# Fitting a minibinder to a helix and its flanking loops on a Streptomyces phospholipase

This site on a Streptomyces phospholipase poses a problem of mixed chemistry. Along one helix, leucine, valine and glycine lie among lysines, a glutamate and a glutamine, while nearby loops add prolines and aromatic rings. A binder has to cover the nonpolar surface while leaving the charged and polar groups with either water or a partner.

Target sequence: MSLAGAALSGVLALSAATPALAGPAHPDGSTVRTSAATADHQAAAISKAQKLKRLNQLTEKYGMPLWENTRVKWQDGHDAYHFDWSTDGCSHVSDNPGGFHFWESCARHDFGYRNYKKMHEFTRAHKKRVDDSFLQDMQNQCRRQWGPYTELQRKGCLKVAKKYYDAVRTLGHLQ

Starting minibinder, 65 residues: MTLVDILRRVLGEDSPEFKFVAFLVTEVIDKDDPEDYAVIVKFLREFAEKHPEVTFEELLEGLKN

Co-folded model of the target and the binder:
Amino acid sequence: MSLAGAALSGVLALSAATPALAGPAHPDGSTVRTSAATADHQAAAISKAQKLKRLNQLTEKYGMPLWENTRVKWQDGHDAYHFDWSTDGCSHVSDNPGGFHFWESCARHDFGYRNYKKMHEFTRAHKKRVDDSFLQDMQNQCRRQWGPYTELQRKGCLKVAKKYYDAVRTLGHLQ
Amino acid sequence: MTLVDILRRVLGEDSPEFKFVAFLVTEVIDKDDPEDYAVIVKFLREFAEKHPEVTFEELLEGLKN
Repeated sequence: MSLAGAALSGVLALSAATPALAGPAHPDGSTVRTSAATADHQAAAISKAQKLKRLNQLTEKYGMPLWENTRVKWQDGHDAYHFDWSTDGCSHVSDNPGGFHFWESCARHDFGYRNYKKMHEFTRAHKKRVDDSFLQDMQNQCRRQWGPYTELQRKGCLKVAKKYYDAVRTLGHLQ
Repeated sequence: MTLVDILRRVLGEDSPEFKFVAFLVTEVIDKDDPEDYAVIVKFLREFAEKHPEVTFEELLEGLKN
């Protein structure tokens, strides 16, 4: 029997074909396959504490950049933590043209509420955390330069942001 | 003729700029608050400078209506 037959049987499947197939779950825990299988197992076994830690990072006061980047990765199919990314946007501001620079702020606020509720962690403290982050997000939008009517636009924007914040704080809604 | 009517005429009813400014002046800014009033007046001057088809005096009269 020739070495050619051995080469056909494998290029010894370990070396070439298996890695090229994007490493599905591996049977015997080879170093690469074991690491991939271990990572997949750890991802599938993400604890409540690990998920909550990530949620806190995505909802913290200055967390909008991380939240946006993570949302883009989720849209591309990367969903390690299985968060709820659905949003009604800024439905109370539908008469405000363009969802008017606040759409991401409203979406992150929805994200915080929905995911803390689904994790049974929608405490008064976590609600306040999410609401305070909402105010910060909107204020950051208002400070961006975006038009010729600078004082009116900025003052109006900040007043709208305060109205939205007061609404979510005052009513304390249980949604 | 109200300020919103003048803004609609100049900017167009469907323009995002009109919708934004109309919302601010009707729902958000309190023209009875002196600080807010000063901001609106400054806006009217800026708007008149950019839109020669209207005058500051016309805009100010529209605000009073």

All structures and effects on binding described here come from a structure prediction model, with no laboratory measurement behind them. The binder faces the site with its second and third helices and the loop between them. Each round alters the parent sequence, meaning the best design so far. Changes are always in the binder, and residues numbered above 65 always belong to the target.

## Round 1: p.Glu35Phe

Glu35, on helix 3, only grazes target Lys155. With phenylalanine there, predicted binding is reduced. The variant has no reliable placement on the target, so contacts cannot explain the result, though an aromatic ring may suit the vicinity of a lysine less well than a carboxylate does.

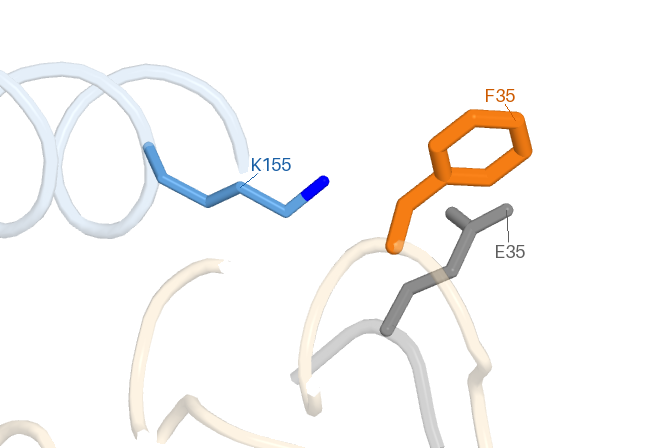
The p.Glu35Phe change beside target Lys155, with the old side chain gray, the new one orange and the target blue. Dashes in these pictures mark polar contacts in a single prediction; the text goes by what most predictions agree on, which may be fewer bonds.

## Round 2: p.Val39Arg

Val39 of helix 3 rests against target Glu151, Leu152 and Lys155. The predicted effect of arginine is negative, and the binding geometry becomes uncertain. Although it could in principle pair with Glu151, a long cation probably fits poorly against Leu152 and so near Lys155.

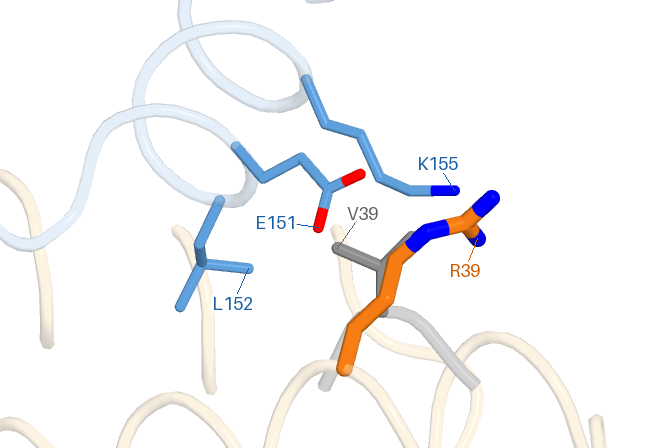
The p.Val39Arg change with target Glu151, Leu152 and Lys155.

## Round 3: p.Glu17Asp + p.Lys50His

Glu17, on helix 2, lies against target Tyr149 and hydrogen bonds to it, while Lys50, on helix 3, touches Pro148. Predicted binding is essentially unchanged, and the pair is not kept. Neither new residue holds a lasting contact, and binder Ile29 loses touch with Lys159, which suggests that these interactions contribute little in this background.

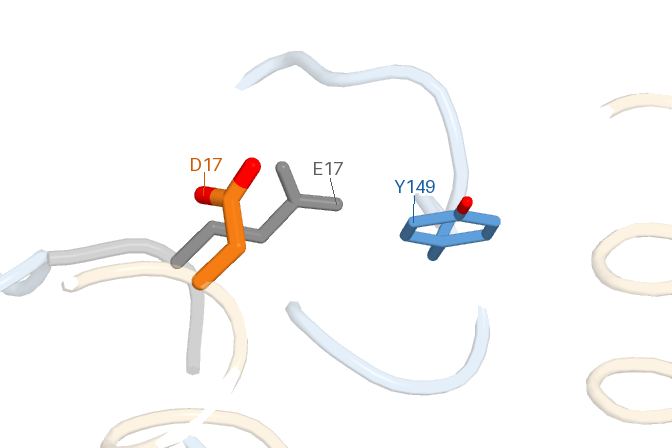
The p.Glu17Asp change beside target Tyr149.

## Round 4: p.Val28Asp

At the end of helix 2, Val28 covers target Gly156, Lys159 and Val160. Aspartate is inferior by the score and yields no trustworthy pose. Glycine and valine offer a carboxylate little in return for its lost water, and Lys159 presumably cannot make up the difference.

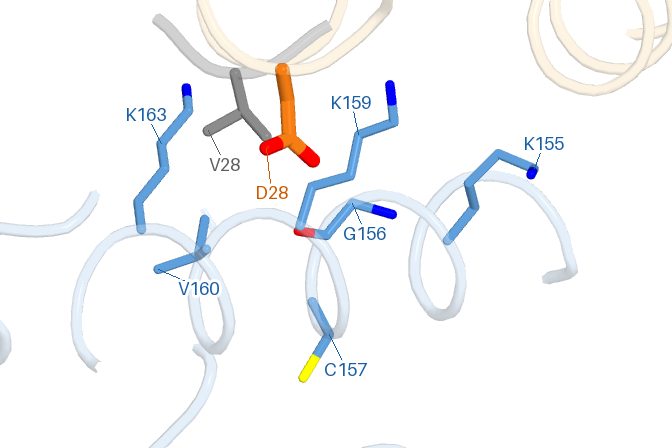
The p.Val28Asp change among target residues including Gly156, Lys159 and Val160.

## Round 5: p.Phe43Asn

Phe43 projects from helix 3 to meet both Tyr149 and Leu152 of the target. Replacing it with asparagine reduces predicted binding. The complex is left poorly defined, plausibly because a small polar amide cannot replace a ring spanning two largely nonpolar side chains.

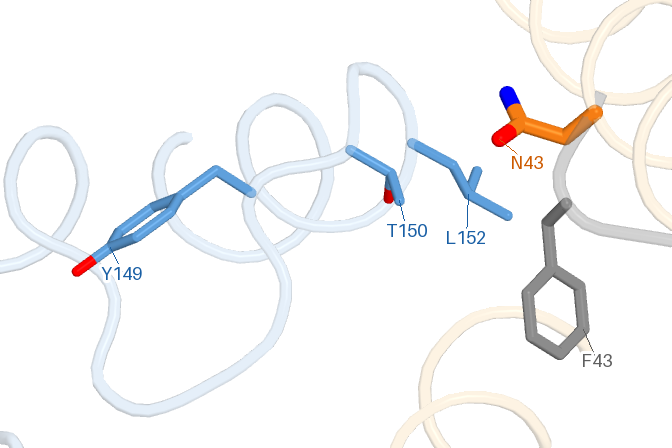
The p.Phe43Asn change with target Tyr149, Thr150 and Leu152.

## Round 6: p.Lys19Ile

Lys19, on helix 2, has no persistent partner on the target. Isoleucine leaves predicted binding about the same, so lysine stays. The new side chain does reach target Pro97, but this peripheral nonpolar contact seems to be worth little.

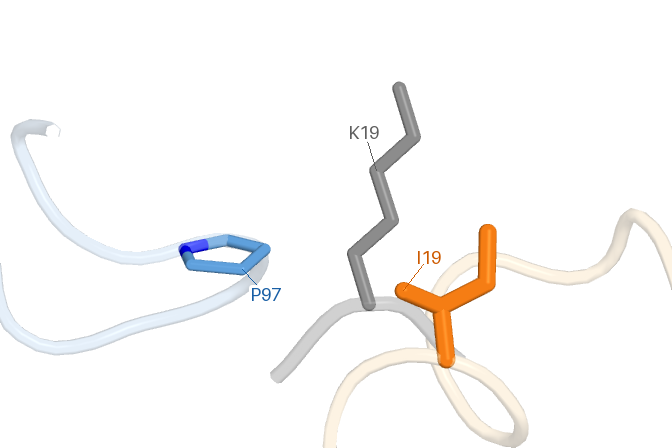
The p.Lys19Ile change near target Pro97.

## Round 7: p.Pro16Ala

Pro16 sits early in helix 2, without a regular target contact. The predicted effect of alanine is neutral, and the parent sequence stands. Alanine does not engage the target either, and both residues are generally comfortable near the start of a helix.

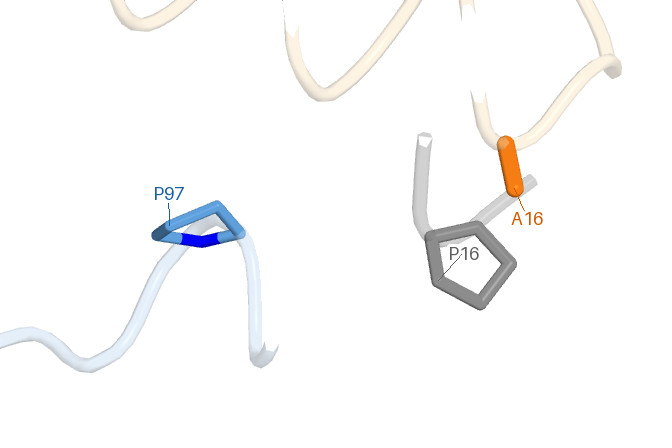
The p.Pro16Ala change, with target Pro97 in view.

## Round 8: p.Ile29Gly + p.Phe47Leu

Ile29, in the binder's connecting loop, touches target Leu152 and Lys159, and Phe47 of helix 3 leans on Tyr149. Together the changes have a negative predicted effect, and no dependable pose emerges. Both remove nonpolar surface, and glycine may also loosen the loop, but their contributions cannot be separated.

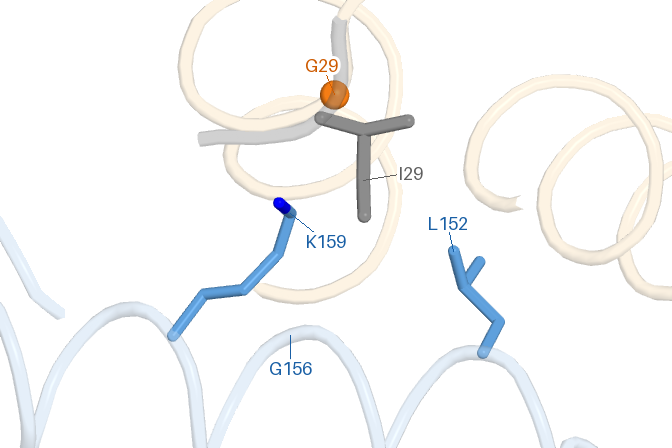
The p.Ile29Gly change, superimposed on the earlier design's pose, with target Leu152, Gly156 and Lys159.

## Round 9: p.Glu46Pro

Glu46, within helix 3, makes only glancing contact with target Pro148 and Tyr149. Predicted binding is reduced with proline, and the binder's position is uncertain. The likely cause lies in the backbone: proline lacks the amide hydrogen that a helix needs and could distort the segment carrying Phe43 and Phe47.

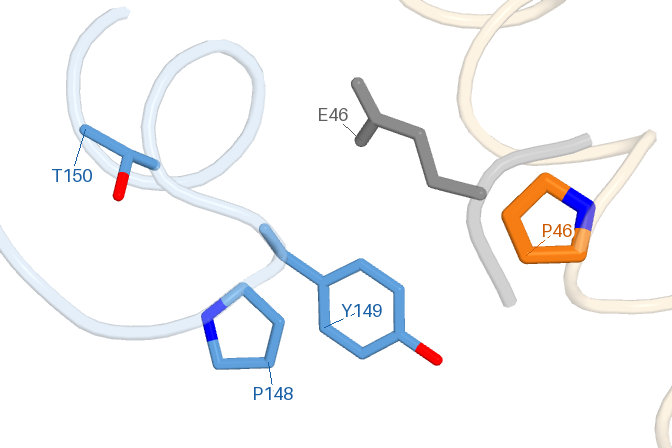
The p.Glu46Pro change opposite target Pro148, Tyr149 and Thr150.

## Round 10: p.Glu46Gln + p.Lys50Arg

Glu46 skims target Pro148 and Tyr149, and Lys50, a helical turn away, touches Pro148. Predicted binding is improved, and both changes enter the parent sequence. Gln46 now lies against Tyr149, while Arg50 contacts both Pro148 and Tyr149. A neutral amide and a flat guanidinium group may cover this loop more fully, though neither can be credited alone.

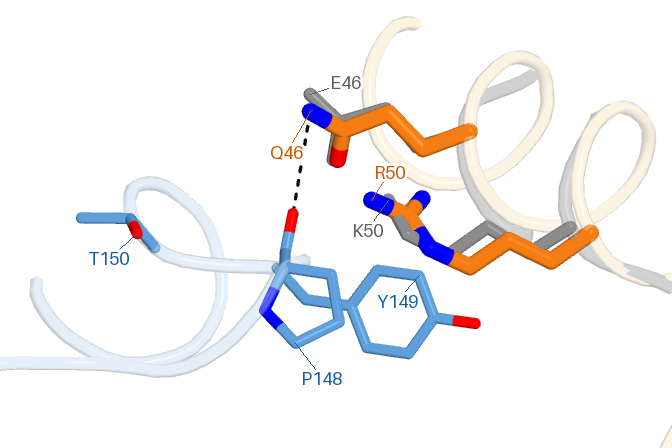
The p.Glu46Gln + p.Lys50Arg changes with target Pro148, Tyr149 and Thr150.

## Round 11: p.Phe43Met

Methionine replaces the Phe43 ring that bridges target Tyr149 and Leu152. The predicted effect is strongly negative, leaving no credible bound arrangement. Hydrophobicity alone appears insufficient here, perhaps because a flexible chain cannot reproduce the broad, rigid face of a phenyl ring.

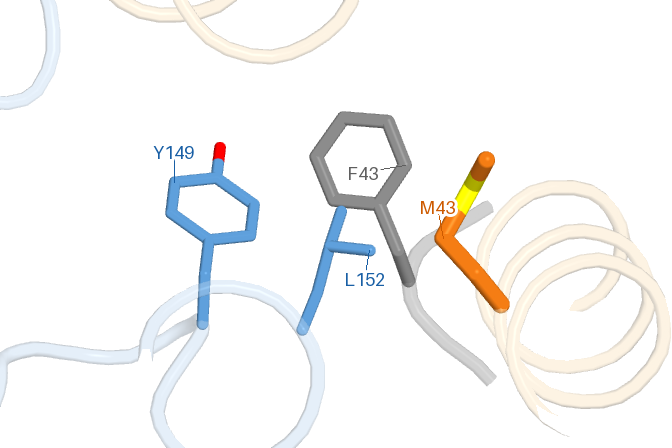
The p.Phe43Met change with target Tyr149 and Leu152.

## Round 12: p.Phe20Asn

Phe20, on helix 2, sits against target Phe100 and Gln153. Asparagine is superior by the score and is carried forward. Asn20 touches Gly98 and hydrogen bonds to Gln153, and binder Glu17 recovers its packing against Tyr149. With loop backbone and a glutamine nearby, this spot seems to prefer something smaller and more polar than phenylalanine.

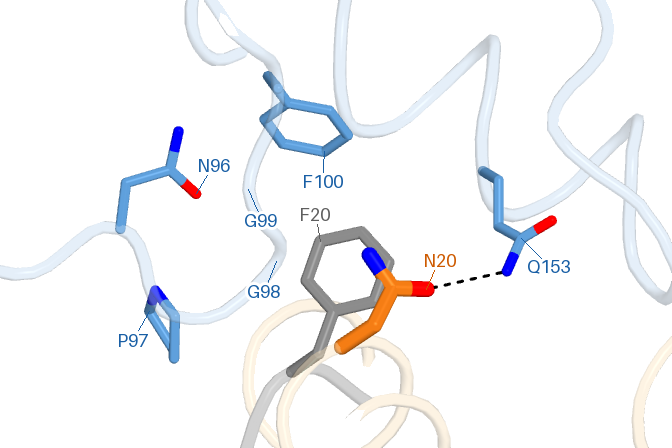
The p.Phe20Asn change beside target Gln153 and the loop from Asn96 to Phe100.

## Round 13: p.Phe43Trp

Phe43, in contact with target Tyr149 and Leu152, becomes a larger aromatic residue. Predicted binding is reduced. Trp43 keeps only Leu152, and binder Glu17 and Val21 also lose their hold on Tyr149, hydrogen bond included. The bulkier indole probably disturbs the way both helices close around that tyrosine.

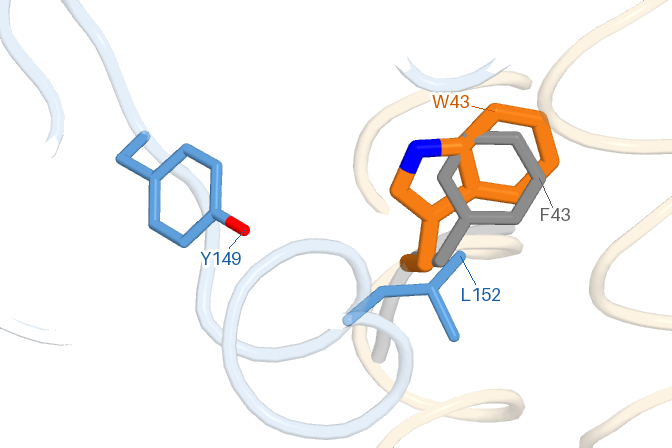
The p.Phe43Trp change with target Tyr149 and Leu152.

## Round 14: p.Phe43Asn + p.Phe47Tyr

Both phenylalanines touch target Tyr149, and Phe43 also meets Leu152. This variant is far inferior by the score. Asn43 retains only Leu152, while Tyr47 stays on Tyr149. Elsewhere, binder Asn20, Ile29 and Gln46 part from Gly98, Lys155 and Tyr149, respectively. Asparagine was unfavorable alone in round 5 and is the likelier culprit, although the tyrosine's share is unknown.

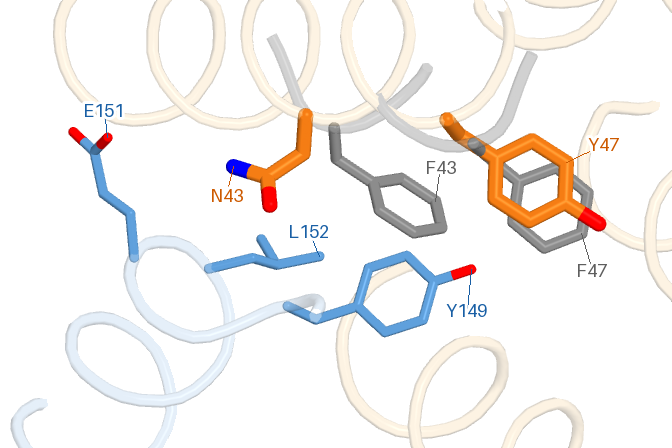
The p.Phe43Asn + p.Phe47Tyr changes with target Tyr149, Glu151 and Leu152.

## Round 15: p.Ile29Val + p.Phe43Tyr

In the current parent sequence, Ile29 contacts target Leu152, Lys155 and Lys159, and Phe43 spans Tyr149 and Leu152. The combined predicted effect is negative. Val29 scarcely reaches Leu152 and Lys159, while Tyr43 keeps Leu152 but trades Tyr149 for Thr150. Tyr149 also loses its hydrogen bond to binder Glu17 and its contacts with Val21 and Gln46. The shorter loop side chain, the added hydroxyl or both could be responsible.

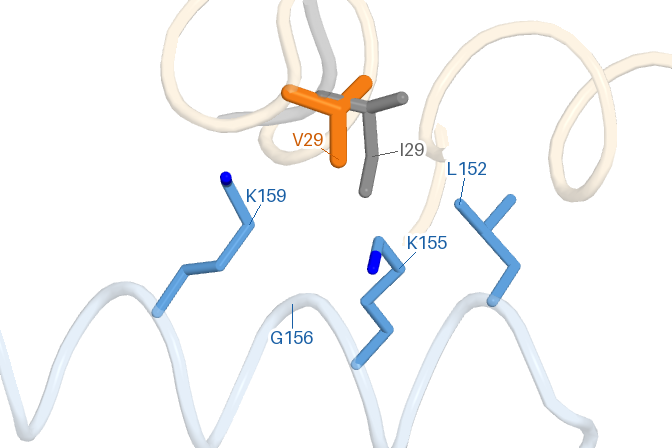
The p.Ile29Val change with target Leu152, Lys155, Gly156 and Lys159.

## Round 16: p.Asn20His

Asn20 lies against target Gly98 and hydrogen bonds to Gln153. With histidine, predicted binding is about unchanged, so asparagine remains. His20 touches Gly98 and Phe100 without that hydrogen bond, and binder Glu17 no longer rests against Tyr149. The bond to Gln153 thus seems replaceable, and modest size and polarity may matter more.

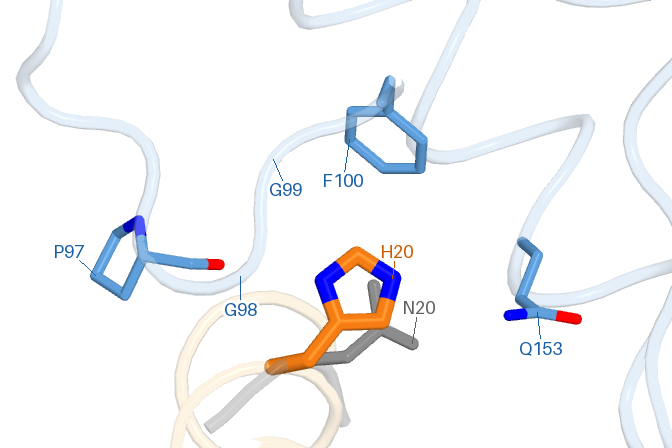
The p.Asn20His change among target residues including Gly98, Phe100 and Gln153.

## Round 17: p.Phe47Met

Phe47 flanks target Tyr149, one turn along from Phe43. Methionine has a neutral predicted effect and is not adopted. Met47 preserves the tyrosine contact, although binder Val21 loses its own. Unlike position 43, this position apparently accepts a flexible nonpolar chain in place of a ring.

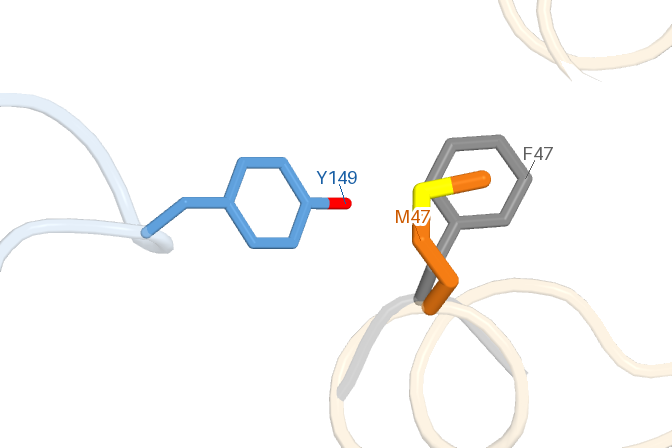
The p.Phe47Met change beside target Tyr149.

## Round 18: p.Ile29Tyr

From the connecting loop, Ile29 meets target Leu152, Lys155 and Lys159. The predicted effect of tyrosine is positive, and it joins the parent sequence. Tyr29 keeps those partners, adds Gly156, and hydrogen bonds to the backbone of Leu152 and Gly156. Binder Phe23 gains contact with Gly98, while Glu35 and Asp36 give up salt bridges to Lys155. Glycine leaves the target's helical backbone accessible, and a ring with a hydroxyl at its tip probably exploits that opening well enough to outweigh the lost charge pairs.

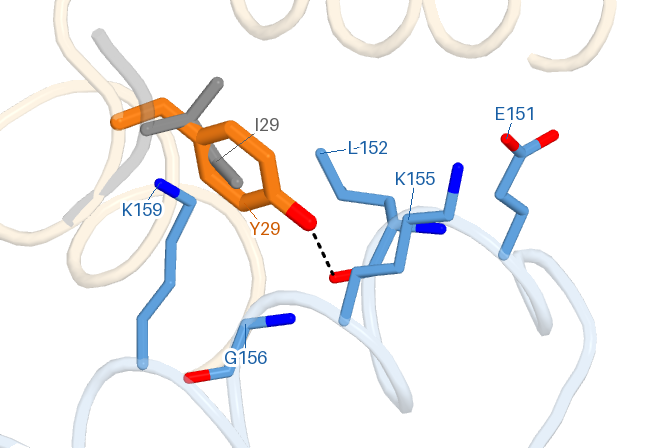
The p.Ile29Tyr change with target Glu151, Leu152, Lys155, Gly156 and Lys159.

## The design with p.Phe20Asn + p.Ile29Tyr + p.Glu46Gln + p.Lys50Arg

The best variant in the series combines the changes from rounds 10, 12 and 18. It is far superior to the starting design by the score, and its interface is predicted with confidence.

Final sequence: MTLVDILRRVLGEDSPEFKNVAFLVTEVYDKDDPEDYAVIVKFLRQFAERHPEVTFEELLEGLKN

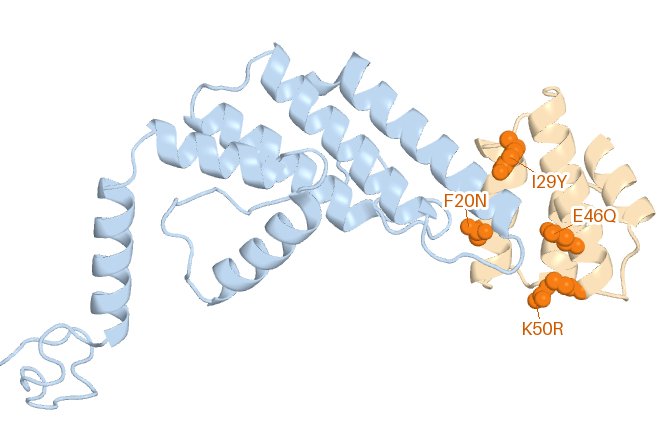
The whole final complex, with the target pale blue, the binder pale orange and the side chains that differ from the start as orange spheres.

## What this target wants from a binder

The predictions favor an interface built around target Tyr149 and Leu152. Binder Phe43 bridges them, and every variant replacing it has reduced predicted binding. Val21 touches both, while Glu17, Gln46, Phe47 and Arg50 surround the tyrosine, with Glu17 and Arg50 hydrogen bonding to it. Gln46 and Arg50 are favored as a pair, and position 47 also tolerates methionine.

Along the target helix, the preference is for compact nonpolar residues at binder positions 28 and 39, and for tyrosine at 29, where it can both pack and bond to backbone. Phe23 and Leu24 extend the nonpolar surface, and Asp36 and Lys42 pair with target Lys159 and Glu151, though these binder residues are never varied. Beside target Gly98, position 20 is best served by a modest polar residue such as asparagine or histidine.

The predictions argue against aspartate at 28, arginine at 39, phenylalanine at 35 and proline within helix 3. The peripheral changes at positions 16 and 19 make little computed difference, even when they add a contact.